# Fitting an antibody Fv to a Streptomyces glutaredoxin-like protein

The target, a glutaredoxin-like protein from Streptomyces: MQGTLTMYSTTWCGYCRRLKSQLDREGISYVEINIEEDPQSAAFVEKANNGNQTVPTVLVVPPNGGENIVMTNPSLAQVKQALAI

The starting antibody Fv: VH: QVQLQQSGAELSKPGASVKMSCKASGYTFTSNAIHWIKQRPGQGLEWIGYISLKTGGTEYNQNFKDKATLTADKSSSTAYMELSSLTSEDSAVYYCARFTQTDSYWGQGTTLTVSS VL: DIQLTQSPSSLAVSAGDNVTMSCKSSQSDDADDPDLISLAWYQQKPGQSPKLLIYWLSRRHSGVPDRFTGSGSGTDFTLTISRVQVEDLAIYYCHQSLHLQTFGGGTKLEIK

Structure prediction before any mutation:
């Protein structure tokens, strides 16, 4: 079973743009949610970041049934490790 | 075309609060955030934070977390900044701005003078 | 917390001179594609709002003359203005948007 990756972002966020480019180069699939467009996702990011809407924030559903992993501003290596790839 | 129209100059006393506005018009499909920037006389630019006109979500520079409160009225596309417990150090021009990946749009600035 | 330190704080030059000003970041920007470096330069003329000159390290914003050049890597970034014109009198700020927003302290350019 393949893991899934959701990235919470804004369109003007530099680290968001960088992580997306890294994921795209490696052919890693993800869903991107612009928190400026989605109040529920903004609230999720805020809760994950001690009241701040810090982006990028990622949600990884790991393969093979592990607990979901939420990371703030992760490296590509951290994302790949969470996805077990 | 994005335009940002800011409220007029403010004269306030120490210890008071002030609320200024930034009305957005025009369309940008890549950002709903209104950013606020402080510039003291003869000084550089200091980012305060942003608010989304769509969600009301905010992010603050830690140095301003106890000074500035950002709110929005989505129906009028207007962002507000309230500055509390004013001191002479709050005397500045305050800009609102929209940033995209490749562009920026700035209001004309609101001058705040805090004098005893 | 990315801090930007600009130098010099001011310059005075003659029209036609070439000038270089520096912006040093507290964190290295190690993107392998320059277009992923989220460093910008703003020009603020007296009595005006800041105006975007350079974005993504080296891309000139629309209408900016090619005498304005942004460059750099790592922690060290440079704005170069060749053949300075009288209308280039301004304060120049570097700006990062990699994490939140930070402006440098500015470099004031005066034309003698």
């Amino acid at each position: 079973m393949q893991g899934t990756l959701t990235m919470y972002s804004t369109t003007w966020c530099g680290y968001c743009r960088r992580l997306k480019s890294q994921l795209d180069r490696e052919g890693i699939s993800y869903v991107e949610i612009n928190i400026e467009e989605d109040p529920q996702s903004a609230a999720f990011v805020e809760k994950a970041n001690n009241g701040n809407q810090t982006v990028p924030t990622v949600l990884v559903v790991p393969p093979n049934g592990g607990e979901n992993i939420v990371m703030t501003n992760p490296s590509l290596a951290q994302v790949k490790q969470a996805l077990a790839i | 075309q994005v335009q940002l129209q800011q409220s007029g100059a403010e004269l306030s006393k120490p210890g008071a609060s002030v609320k200024m506005s930034c009305k957005a018009s025009g369309y940008t499909f890549t950002s709903n955030a209104i950013h606020w920037i402080k510039q003291r006389p003869g000084q550089g630019l200091e980012w305060i934070g942003y608010i989304s006109l769509k969600t009301g979500g905010t992010e603050y520079n830690q140095n301003f977390k106890d000074k500035a409160t950002l709110t929005a009225d989505k129906s009028s596309s207007t962002a507000y900044m309230e500055l509390s417990s004013l001191t002479s150090e709050d005397s500045a021009v305050y800009y609102c701005a929209r940033f995209t990946q490749t562009d920026s749009y700035w209001g004309q600035g609101t001058t705040l003078t805090v004098s005893s | 917390d990315i801090q930007l330190t600009q130098s010099p704080s001011s310059l005075a030059v003659s029209a036609g001179d070439n000038v270089t000003m520096s912006c040093k970041s507290s964190q290295s920007d190690d993107a392998d594609d320059p277009d992923l470096i989220s460093l910008a330069w703003y020009q603020q003329k007296p009595g005006q709002s800041p105006k975007l000159l350079i974005y993504w390290l080296s891309r000139r914003h629309s209408g900016v003359p090619d005498r304005f050049t942004g460059s750099g890597s790592g922690t060290d970034f440079t704005l170069t203005i060749s053949r300075v014109q009288v209308e280039d009198l301004a304060i120049y700020y570097c700006h990062q948007s990699l994490h939140l927003q930070t402006f440098g302290g500015g470099t004031k350019l005066e034309i003698k």

The site spans a loop bearing Trp12, a helical stretch with Gly14, Tyr15, Arg17, Arg18, Ser21 and Arg25, an acidic loop with Glu36 and Glu37, and a loop around Gln53. At the start, VH faces Trp12 and the acidic loop, while VL lies mainly along the helical stretch. Antibody residues are marked VH or VL and numbered sequentially along each chain; unmarked residues are the target's.

All structures and binding effects here are computed, not measured. Each mutant is compared with the parent sequence, the best design up to that point.

## The VL loops and the helical stretch

What happens with VL D32Q and VL H99V?

Result: Computed binding goes down. In CDR-L1, VL Asp32 forms a salt bridge with Arg25, whereas the neutral glutamine finds no lasting partner. In CDR-L3, valine rests against Tyr15 as histidine does, but neighbouring VL Leu98 loses its backbone hydrogen bond to that tyrosine. Either substitution could be responsible.

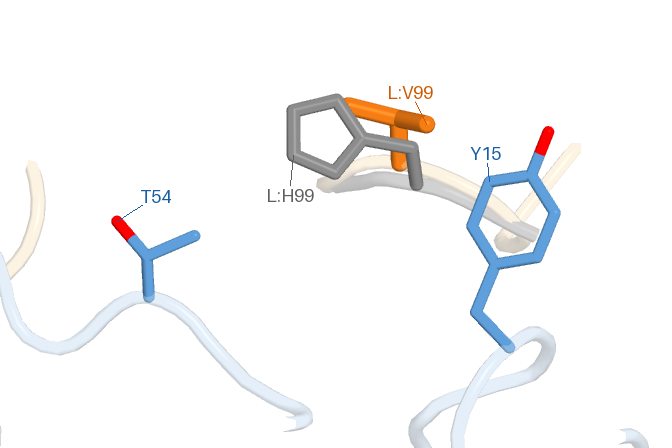
VL H99V with target Tyr15 and Thr54, showing the old side chain in gray, the new one in orange and target residues in blue. Dashes in these pictures mark polar contacts in a single prediction; the description keeps to bonds found in a majority of the models.

How does the pairing of VL L36R and VL H99N fare?

Result: This mutant is expected to be a much weaker binder. It cannot be placed reliably on the target, so its contacts are unknown. In the parent sequence, VL Leu36 of CDR-L1 lies against Arg17 and Ser21, and VL His99 against Tyr15. Another arginine beside Arg17 and Arg18 would plausibly be repelled.

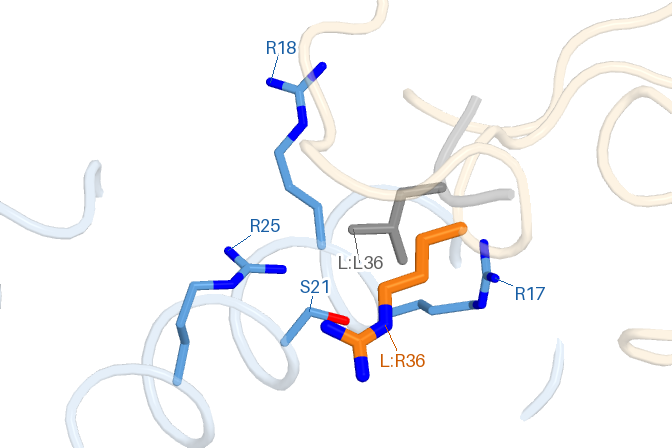
VL L36R with target Arg17, Arg18, Ser21 and Arg25.

## CDR-H2 and CDR-L3

What do VH T58D and VL Q101F do together?

Result: The mutant is superior by the score and becomes the parent sequence. VL Gln101 in CDR-L3 only grazes Trp12, while phenylalanine sets its ring against it. VH Thr58 in CDR-H2 hardly reaches Gln53, and the aspartate sits near the like-charged Glu46. The aromatic contact is the likelier source of the gain, though neither substitution is tested alone.

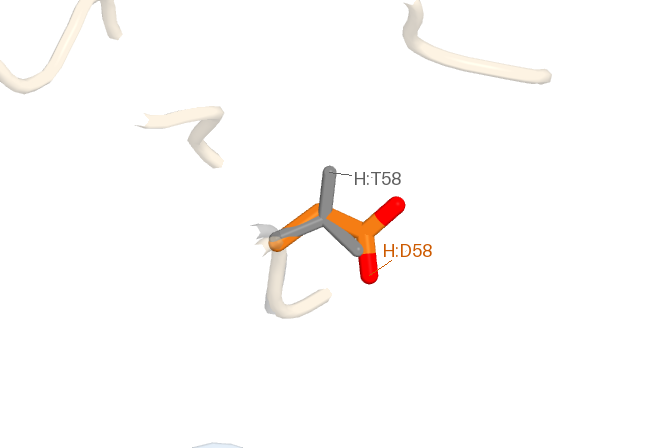
VH T58D, with no target residue near enough to be drawn.

What if arginine enters at two positions, through VH K54R and VL L98R?

Result: Computed binding falls sharply, and no dependable pose emerges. VH Lys54 in CDR-H2 normally forms a salt bridge with Glu37, and VL Leu98 in CDR-L3 covers Gly14 and Tyr15. The first substitution keeps the charge but changes its shape. The second puts a positive charge on a nonpolar contact near Arg18, which may be the greater disturbance.

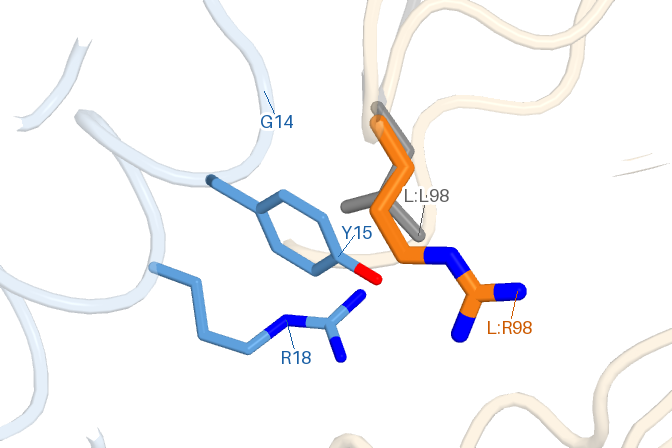
VL L98R with target Gly14, Tyr15 and Arg18.

## CDR-H3 and the surrounding loops

What comes of VH F99W, VL W56R and VL S97I?

Result: The set is predicted to diminish binding greatly. In CDR-L2, VL Trp56 lies against Arg17, a favorable meeting of ring and cation that the substitution turns into two adjacent positive charges. Tryptophan at VH 99 in CDR-H3 reaches Trp12 no better than phenylalanine, and isoleucine at VL 97 in CDR-L3 keeps the backbone hydrogen bond to Gly14. Repulsion is a likely contributor, and VH His35 also comes away from Trp12.

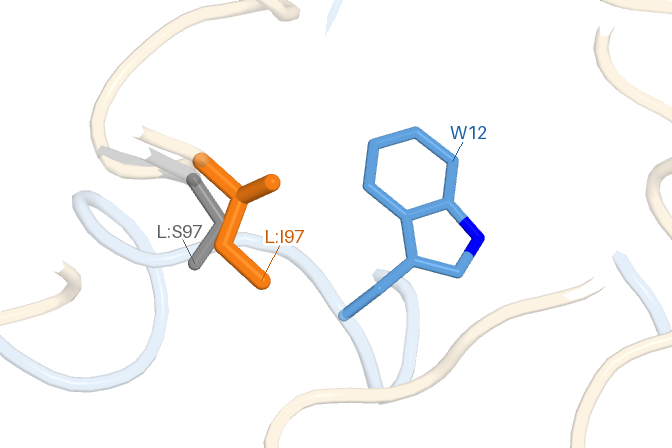
VL S97I with target Trp12.

What is the effect of VH T55N with VL D29E?

Result: The mutant is inferior by the score. VH Thr55 in CDR-H2 nestles against Glu36 and Pro39, and asparagine trades that fit for a hydrogen bond to the Ile35 backbone. Glutamate at VL 29 in CDR-L1 preserves the aspartate's salt bridge with Arg18. The cost may lie on the VH side, where VH Tyr50 also loses its hydrogen bond to Gln53 and VH His35 its contact with Trp12.

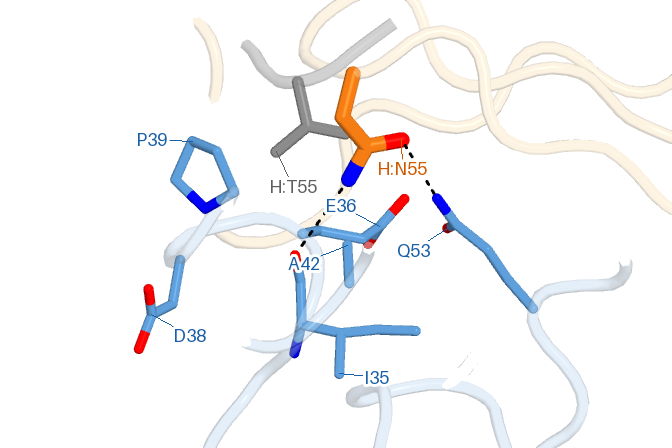
VH T55N with target Ile35, Glu36, Asp38, Pro39, Ala42 and Gln53.

How does binding respond to VH T30N and VH F99Y?

Result: Computed binding goes up, and both substitutions are carried forward. VH Thr30 in CDR-H1 only brushes Thr11, whereas the asparagine makes backbone hydrogen bonds with Asn34 and Glu37. Tyrosine at VH 99 settles against Trp12, which phenylalanine scarcely touches. These gains appear to outweigh the loss of VH Gln101's contacts with Trp12 and Arg17.

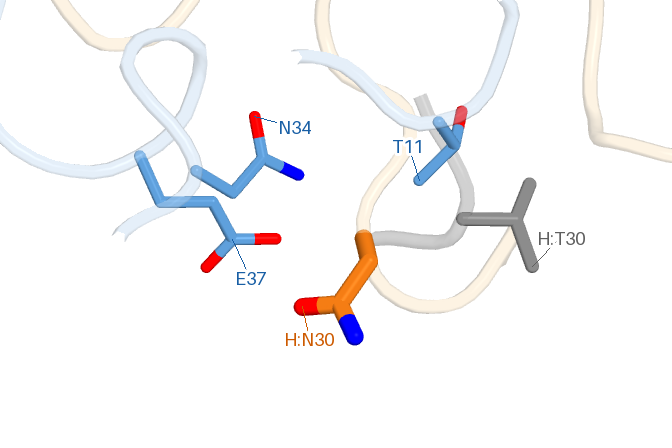
VH T30N with target Thr11, Asn34 and Glu37.

## CDR-H2 and the acidic loop, with neighbouring contacts

What follows from VH G57L and VH D58H?

Result: A weaker binder is expected. Both CDR-H2 positions have only marginal contact with Glu46 and Gln53 in the parent sequence. Leucine now reaches Glu36, Pro39 and Ala42, and histidine makes a backbone hydrogen bond with Gln53. Elsewhere, VH Asn30 lets go of Asn34 and VL Gln27 of Tyr15, so the local gains may come at the expense of the overall fit.

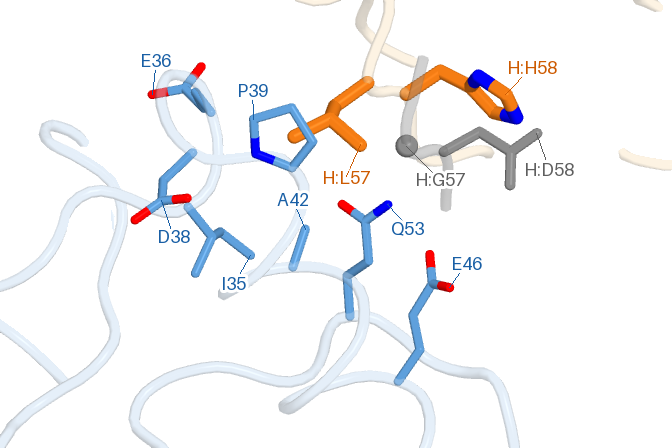
VH G57L and VH D58H with target residues including Glu36, Pro39, Ala42, Glu46 and Gln53.

Where do VH Y50L, VH K54N and VL L36W lead?

Result: The mutant is far inferior by the score. Leucine at VH 50 in CDR-H2 still meets Trp12 but has no hydroxyl to offer Gln53. Asparagine at VH 54 exchanges the Glu37 salt bridge for a hydrogen bond to the Glu36 backbone. Tryptophan at VL 36 engages Arg17 and Ser21 but lacks leucine's backbone hydrogen bond to Arg18. The new contacts seem a poor return for those given up.

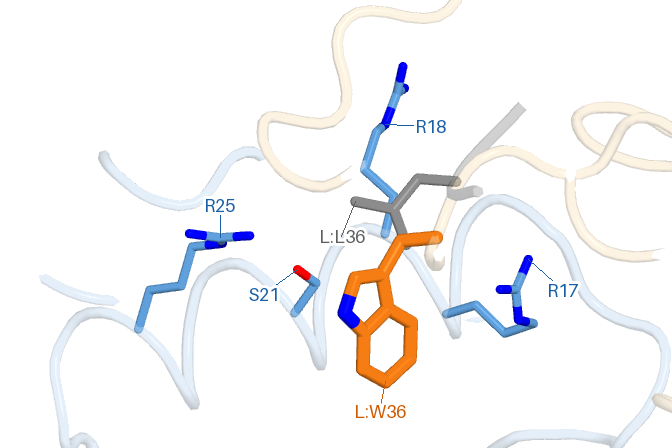
VL L36W with target Arg17, Arg18, Ser21 and Arg25.

What does the combination of VH G57F and VH Q101E do?

Result: The pair is predicted to diminish binding. Phenylalanine lies against Ile35, Ala42 and Glu46, a surface that glycine leaves mostly uncovered. In CDR-H3, VH Gln101 rests on Thr11, but the glutamate hardly touches it and forms no salt bridge. VH Tyr50 and VH Glu59 also lose their hydrogen bonds to Gln53, suggesting that the ring is accommodated at a cost.

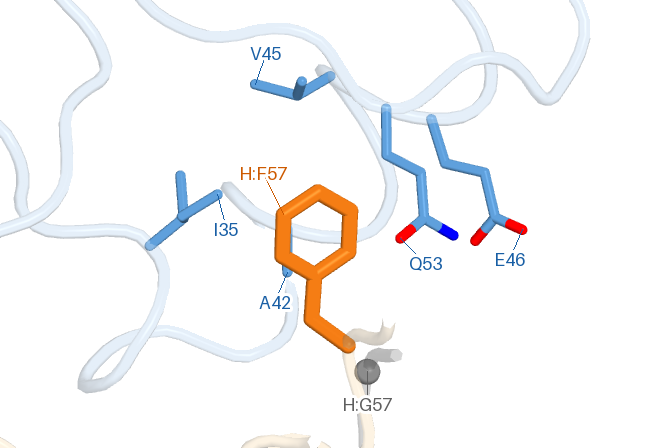
VH G57F with target Ile35, Ala42, Val45, Glu46 and Gln53.

What about VH T100I, VL D29N and VL F101V?

Result: Computed binding drops steeply, and the mutant's position on the target is uncertain. VH Thr100 in CDR-H3 makes little contact to begin with. The VL substitutions remove the charge that pairs with Arg18 and the ring that lies against Trp12. Losing that ring plausibly matters, but the effects cannot be separated.

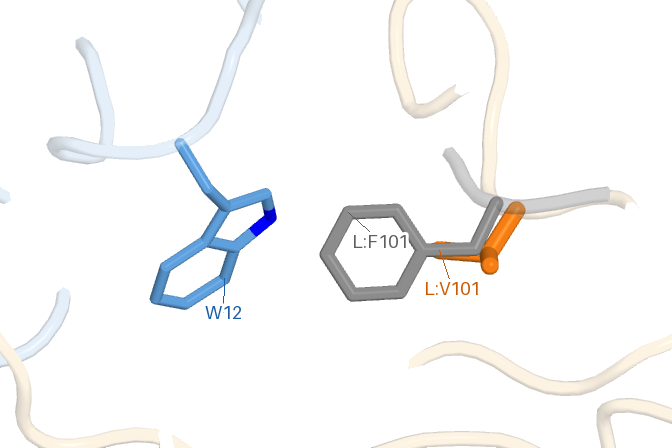
VL F101V with target Trp12, the mutant laid onto the parent sequence's pose.

What happens when VH S52N joins VH G57F and VH Q101E?

Result: This mutant is expected to be a much stronger binder, and it becomes the parent sequence. VH Ser52 in CDR-H2 hydrogen-bonds to the Glu36 backbone, while asparagine bonds to its side chain, as VH Tyr50 now does too. VH Phe57 lies against Thr10, Ile35, Glu36 and Gln53. VH Glu101 forms a salt bridge with Arg17 and a hydrogen bond with Trp12, although CDR-H1 gives up backbone hydrogen bonds to the target.

The only difference from the earlier double mutant is VH S52N, so it is decisive in this setting. It probably seats the acidic loop in a way that lets the other two side chains fit. Its effect without them is untested.

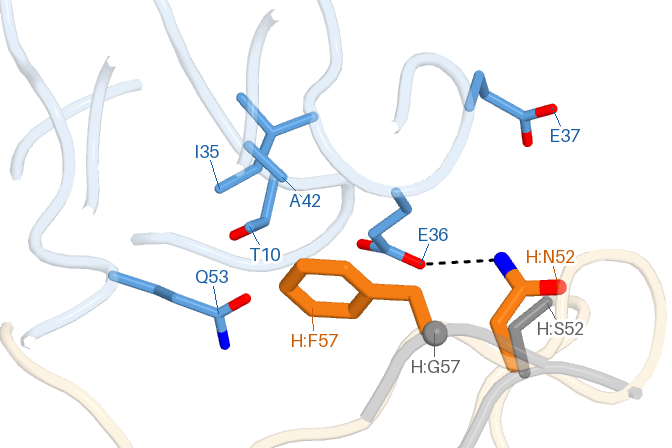
VH G57F and VH S52N with target Thr10, Ile35, Glu36, Glu37, Ala42 and Gln53, the old binder laid onto the new pose.

## CDR-L1 and the VH loops

How do VL D29E and VL D32W compare with the parent sequence?

Result: Computed binding is essentially unchanged, and the parent sequence stays. Glutamate at VL 29 fails to hold the Arg18 salt bridge. Tryptophan at VL 32 spreads over Ser21 and Arg25, where the aspartate by now makes little contact. The added packing may offset the lost charge pair.

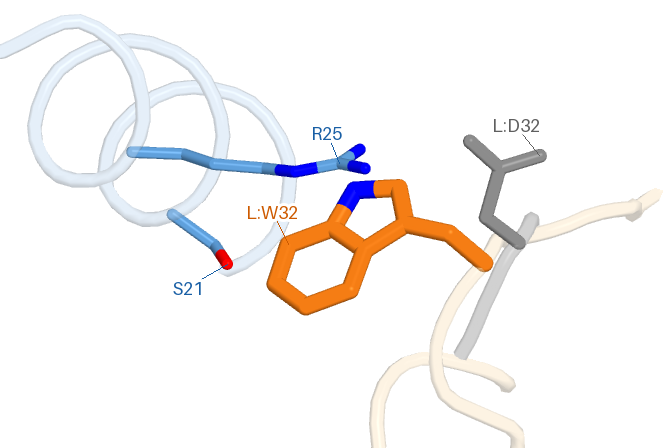
VL D32W with target Ser21 and Arg25.

What results from VH F57W, VH T100I and VL A31V?

Result: The trio is predicted to diminish binding severely. Tryptophan keeps most of phenylalanine's partners but loses Thr10. Isoleucine at VH 100 and valine at VL 31 in CDR-L1 turn glancing contacts into closer ones with Trp12 and Arg18, respectively. However, VH His35 leaves Trp12 and VH Lys54 loses its salt bridge, so the added bulk may distort an already snug interface.

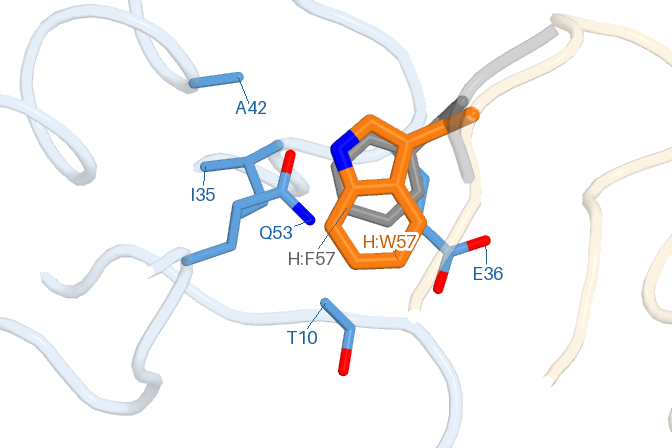
VH F57W with target Thr10, Ile35, Glu36, Ala42 and Gln53.

How do VH K54Y, VL D32E and VL I37L fare?

Result: Computed binding goes down a long way, and the pose shifts. Tyrosine lies against Pro39 instead of pairing with Glu37 as lysine does. In CDR-L1, glutamate reaches Arg25 to form a salt bridge, and leucine gains a backbone hydrogen bond with Arg17 that isoleucine lacks. Meanwhile VH Tyr50 and VH Asn52 both release Glu36, which likely outweighs the VL gains.

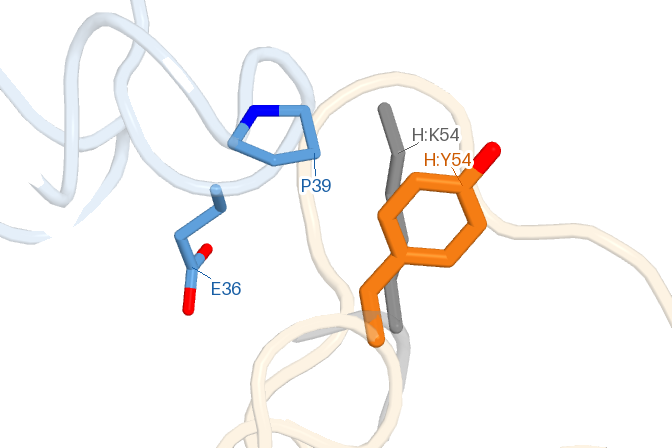
VH K54Y with target Glu36 and Pro39, the old binder laid onto the new pose.

## The whole interface

The best design carries VH T30N, S52N, G57F, T58D, F99Y and Q101E, together with VL Q101F. It is expected to be a much stronger binder than the starting Fv, and its interface is predicted with confidence.

Its sequence: VH: QVQLQQSGAELSKPGASVKMSCKASGYTFNSNAIHWIKQRPGQGLEWIGYINLKTGFDEYNQNFKDKATLTADKSSSTAYMELSSLTSEDSAVYYCARYTETDSYWGQGTTLTVSS VL: DIQLTQSPSSLAVSAGDNVTMSCKSSQSDDADDPDLISLAWYQQKPGQSPKLLIYWLSRRHSGVPDRFTGSGSGTDFTLTISRVQVEDLAIYYCHQSLHLFTFGGGTKLEIK

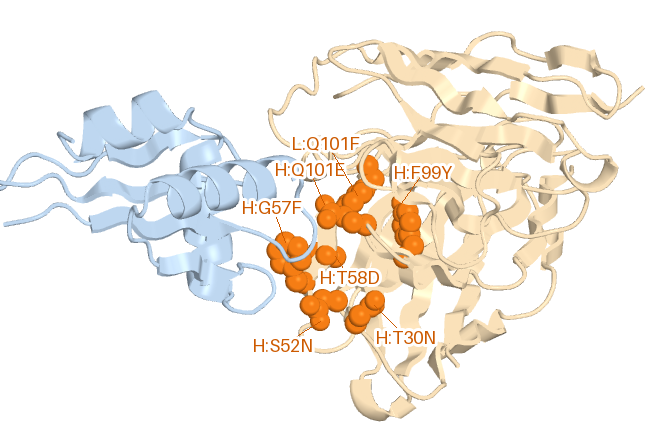
The final complex, with the target in pale blue, the binder in pale orange and side chains that differ from the start as orange spheres.

What does this target want from a binder?

The predictions favor an aromatic surround for Trp12, supplied by VH Tyr99, VH His35, VL His95 and VL Phe101. At the acidic loop they favor hydrogen-bond donors for Glu36 at VH 50 and 52, threonine at VH 55, and lysine at VH 54 facing Glu37. Phenylalanine at VH 57 and glutamate at VH 101, which pairs with Arg17, pay off only in the mutant that also has VH Asn52.

Along the helical stretch, the favored design keeps VL Trp56 and VL Leu36 against Arg17 and VL Leu98 over Gly14 and Tyr15. Salt bridges from CDR-L1 to Arg18 and Arg25 look more negotiable.

The predictions disfavor mutants that bring arginine near Arg17 or Arg18, replace VH Lys54, put isoleucine at VH 100, or place tryptophan at VH 57 or 99. Each of these changes comes with other substitutions, so the individual warnings are inferences. Above all, new contacts seem of little value when they loosen the hold on Trp12 or Glu36.